# Shaping a minibinder against the dsRNA-binding fold of Dicer-like protein 2

A tryptophan on a loop marks one end of a site on the dsRNA-binding fold domain of Dicer-like protein 2 from Emericella nidulans. Beside it runs a helix bearing aromatic and basic side chains.

Target sequence: AMQHLVHFCDTLPRQNYVEDKPEFSFERNDGGLLRAKVILPSSVNPKVRRAEGKAWWKTERAAKKEAAFYAYKALYEHGLVNDNLLPLTKSREFT

Starting binder, 90 residues: SNRARAMLRAYRAIFLEDEEEAEAAGGEDAEERFMRRQMRRIGRRLERLARRAERRGVSDEEQPRLVMDAFIRETERMFRRTQEFRARNN

The binder's three helices faced that tryptophan, Trp57, and the target helix from Arg61 to Tyr76. All structures and binding effects were computed, not measured. Swaps always refer to the binder, and each design was compared with the working design, the best up to that point.

Design 1. M35W+M68W enlarged helix 2's Met35, which touched target Trp57 and Ala62, and helix 3's Met68, which touched target Tyr72 and Tyr76. The design ranked slightly worse and was dropped. The tryptophans traded target Ala62 and Tyr72 for Lys65 and Lys73, respectively. Rigid rings may have fitted less readily than flexible methionines.

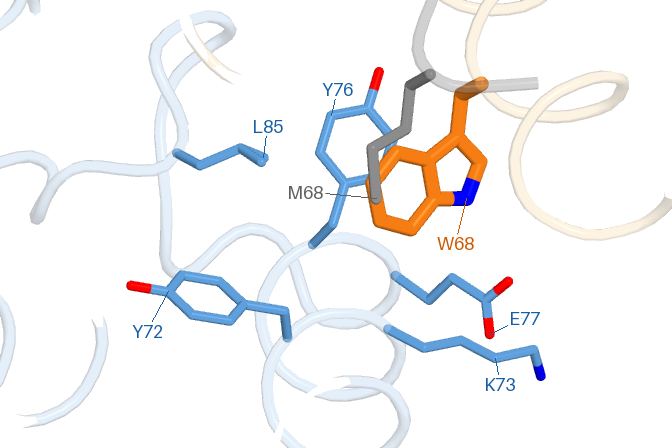
M68W near target Tyr72, Lys73 and Tyr76, with the old side chain gray, the new one orange and target residues blue. The close-ups each come from a single predicted structure, whose polar contacts are dashed; some don't hold up in repeat predictions, and the text doesn't count them.

Design 2. E17L+M68V changed helix 1's Glu17, which grazed target Gln3, and shortened Met68 beside the two target tyrosines. Predicted affinity was essentially unchanged, and the starting binder stayed. In a shifted pose, Val68 reached both tyrosines and target Leu86, suggesting that a smaller hydrophobic group could serve there.

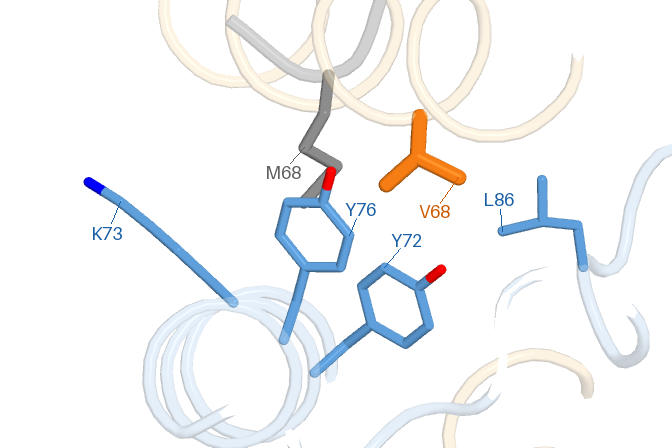
M68V beside target Tyr72, Tyr76 and Leu86.

Design 3. A22Q+I72M replaced helix 1's Ala22, marginally touching target Arg61, and helix 3's Ile72, resting on target Phe69 and Lys73. The pair was computed to be unfavorable and was discarded. Gln22 remained peripheral, while Met72 additionally reached target Tyr76. The binder moved, and its Glu76 lost a salt bridge to target Lys73, perhaps outweighing the extra packing.

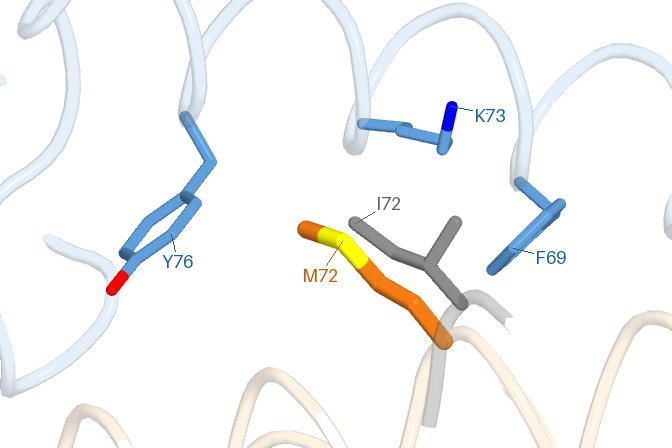
I72M among target Phe69, Lys73 and Tyr76.

Design 4. I14T+E32N altered helix 1's Ile14, against target His4 and Tyr72, and helix 2's Glu32, which hydrogen-bonded to target Thr59 and paired with Arg61. The design ranked about level and was not adopted. Thr14 bonded to the backbone of target Ala1, and Asn32 kept the Thr59 bond. The salt bridge from position 32 therefore seemed dispensable.

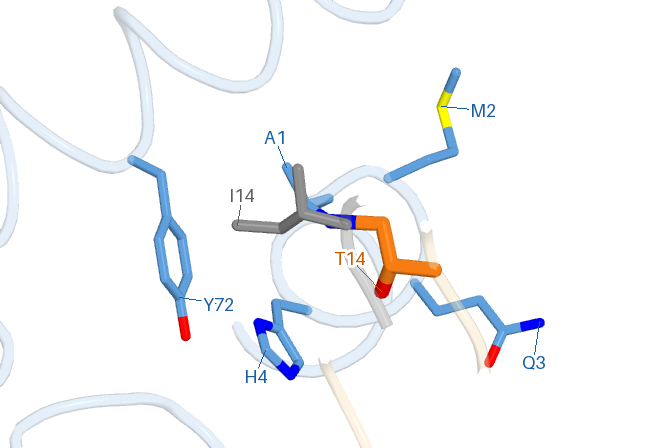
I14T near target Ala1, Met2, His4 and Tyr72.

Design 5. Y11F+F71M changed helix 1's Tyr11, which had no consistent target contact, and helix 3's Phe71, which lay on target Phe69 and Tyr72. A slight predicted gain made this the working design. Phe11 stayed off the target and Met71 only brushed Phe69, but binder Met7 and Ala10 reached target Tyr76 and Tyr72, and binder Phe15 gained a backbone hydrogen bond with target Lys65. The swaps may have let helix 1 settle closer.

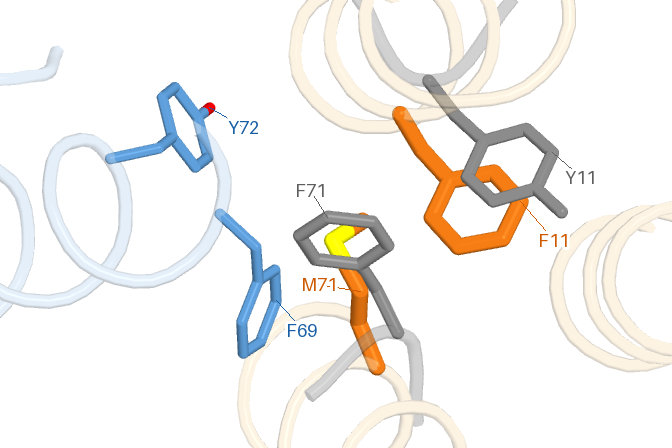
F71M and Y11F with target Phe69 and Tyr72.

Design 6. G27N+T82V replaced Gly27, a loop residue without a steady partner, and helix 3's Thr82, which touched target Trp57. Predicted affinity decreased slightly, so neither was kept. Val82 still met Trp57, and Asn27 made a backbone hydrogen bond with target Arg61. However, the pose shifted and binder Phe15 lost its new bond, possibly because removing glycine constrained the loop.

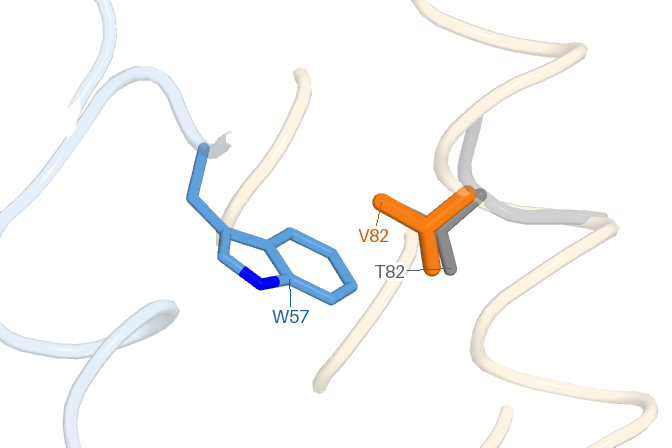
T82V at target Trp57, with the old binder superimposed on the new pose.

Design 7. M68A+F79V trimmed two helix 3 residues: Met68, on target Tyr72 and Tyr76, and Phe79, spanning target Trp57, Glu66, Phe69 and Tyr70. The predicted loss was large, and the design was rejected. In the altered pose, Ala68 retained only Tyr76 and Val79 only Trp57. The short side chains probably covered too little of the aromatic surface, though their separate effects were unresolved.

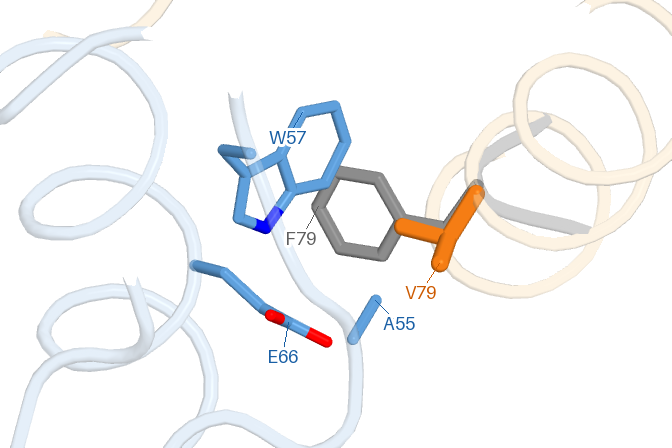
F79V near target Ala55, Trp57 and Glu66, with the old binder overlaid on the new pose.

Design 8. L49A+T82V combined a swap at helix 2's Leu49, which lacked lasting target contact, with the earlier one at Thr82 beside target Trp57. The pair was computed to be roughly neutral and was set aside. Val82 again met Trp57, suggesting that the threonine hydroxyl mattered little against this ring.

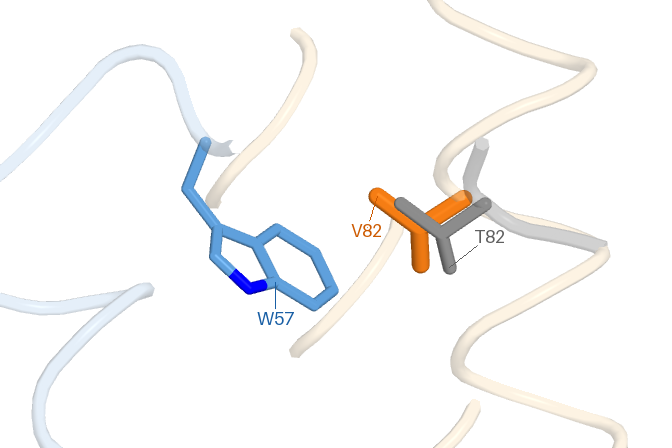
T82V beside target Trp57.

Design 9. I14Y+F79M changed Ile14, then touching target Tyr72, and Phe79, which bridged the target's Trp57 loop and helix. This design was predicted to bind far worse and was abandoned. Tyr14 added target Leu88, and Met79 kept all the phenylalanine's partners, but binder Met7, Ala10 and Phe15 lost packing on the target helix. Tyrosine may have displaced helix 1, methionine may have substituted poorly for a flat ring, or both.

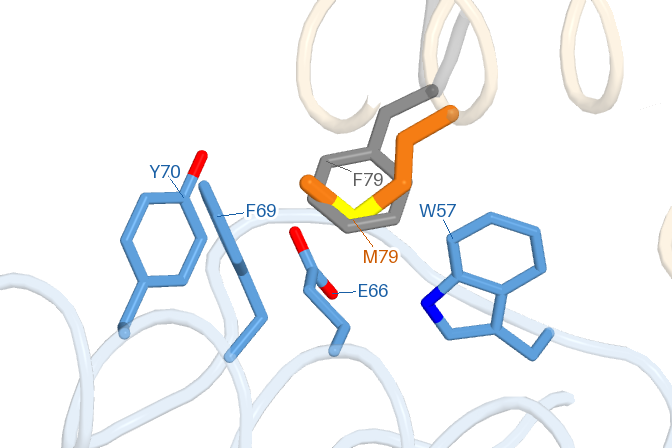
F79M among target Trp57, Glu66, Phe69 and Tyr70.

Design 10. E17A+Q83N shortened Glu17, then without a regular partner, and helix 3's Gln83, which touched target Ala55 and Trp57 and hydrogen-bonded to the Trp56 backbone. Predicted affinity decreased, and the working design stood. Ala17 gained a backbone bond with target Gln3, but Asn83 only skimmed the target loop. One methylene shorter, it probably could not sustain the Trp56 bond.

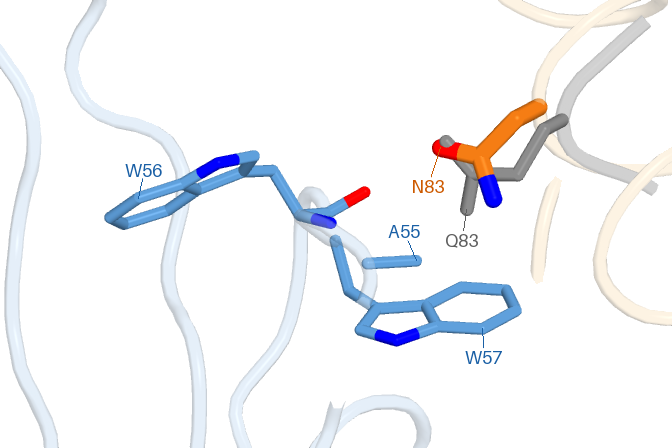
Q83N beside target Ala55, Trp56 and Trp57.

Design 11. V58A+D69R changed Val58 in a loop and Asp69 in helix 3, neither in steady contact with the target. The pair ranked slightly better and was carried forward. Neither new residue engaged the target, although binder Glu28 gained a salt bridge to target Arg61 while other contacts lapsed. The contacts did not clearly explain the result.

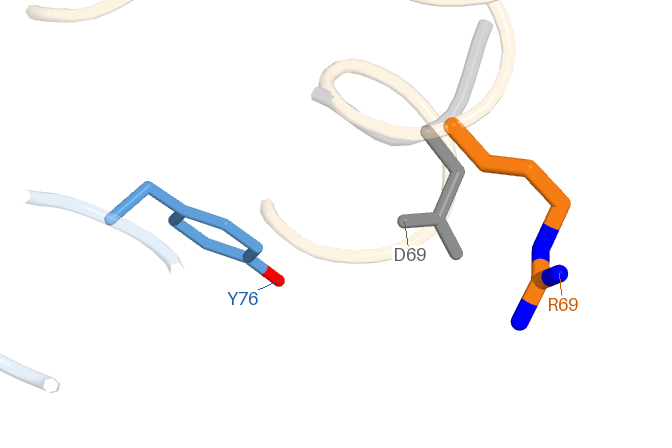
D69R with target Tyr76.

Design 12. F15W+E31W replaced helix 1's Phe15, on target Lys65 and Phe69, and helix 2's Glu31, which touched target Trp57 and bonded to the Lys58 backbone. The swaps were computed to be strongly unfavorable and were discarded. No reliable pose emerged, so crowding by either tryptophan remained only a conjecture.

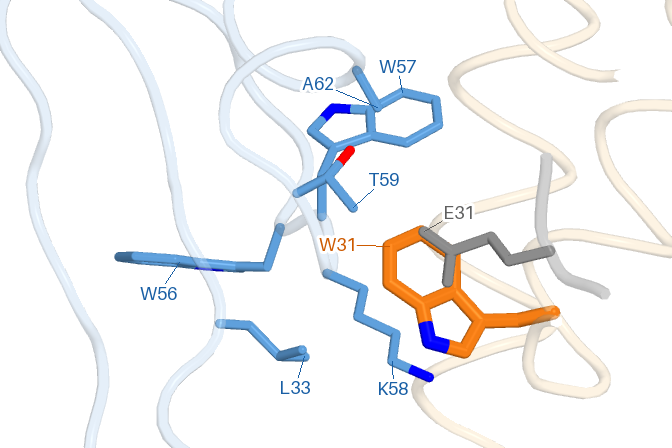
E31W near target Trp57, Lys58 and Thr59.

Design 13. E17N+A22E altered Glu17 and Ala22, then lightly touching target Lys90 and Arg61, respectively. The design ranked worse and was not kept. Asn17 met target Gln3, while Glu22 formed no salt bridge with Arg61, and binder Asp18 and Glu28 lost theirs. The swaps may have disturbed an existing charge network.

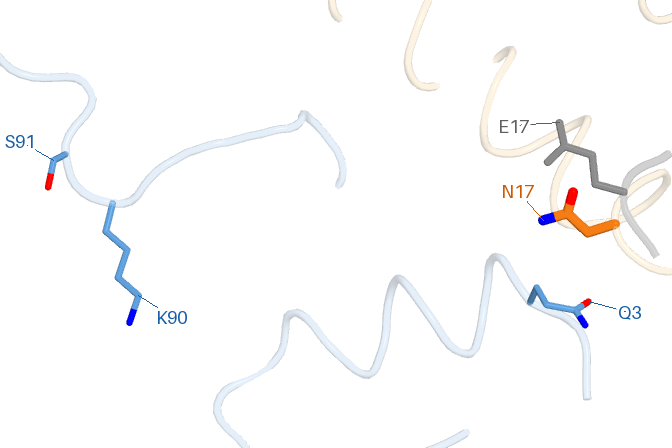
E17N near target Gln3, Lys90 and Ser91.

Design 14. M7I+E32Q changed helix 1's Met7, on target Tyr76, and Glu32, still engaging target Thr59 and Arg61. Predicted affinity increased, and both swaps were kept. Ile7 held Tyr76, Gln32 only grazed its former partners, and binder Glu19 gained salt bridges to target Arg61 and Lys65. Binder Ile14 also gained a backbone bond with Lys65, suggesting a better seated helix 1, although neither swap was tested alone.

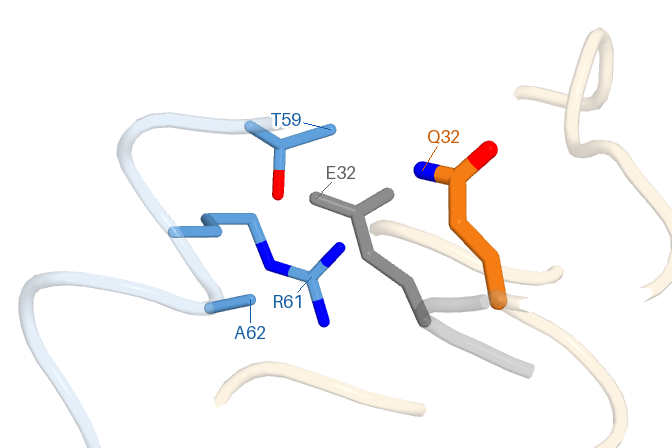
E32Q beside target Thr59, Arg61 and Ala62.

Design 14 was the best overall. It carried M7I+Y11F+E32Q+V58A+D69R+F71M and was predicted to bind far better than the starting binder.

Final sequence: SNRARAILRAFRAIFLEDEEEAEAAGGEDAEQRFMRRQMRRIGRRLERLARRAERRGASDEEQPRLVMRAMIRETERMFRRTQEFRARNN

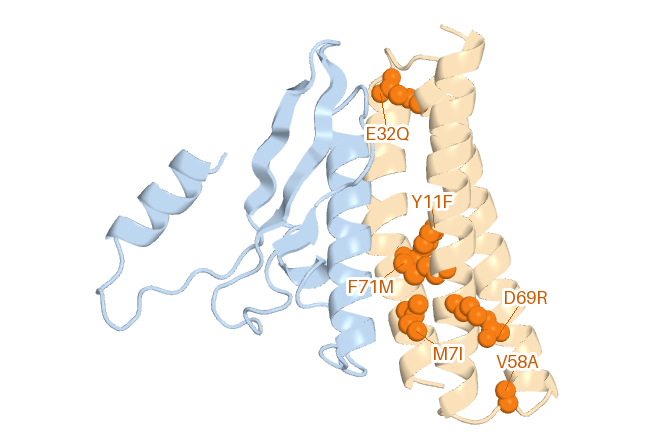
The final complex, with the target pale blue, the binder pale orange and side chains differing from the start as orange spheres.

The predictions favored hydrophobic coverage of the target's aromatic residues. Binder Phe79 spanned target Trp57, Phe69 and Tyr70, with binder Met35 and Thr82 also on Trp57. Binder Phe15, Met71, Ile72 and Thr75 surrounded target Phe69, while small or medium aliphatic groups at binder positions 7, 10, 14 and 68 covered target Tyr72 and Tyr76. The favored design also used long polar side chains, Gln83 and Arg86, to reach the target's Trp56 backbone. Its acids at 18, 19, 28, 29 and 31 met target Lys58, Arg61 and Lys65, whereas position 32 needed no charge.

Because swaps came in pairs, individual blame remained uncertain. Within that limit, the predictions argued against replacing binder Phe79, shortening Gln83, enlarging Ala22, or introducing bulkier aromatics at 14, 15 and 31 and, more mildly, at 35 and 68.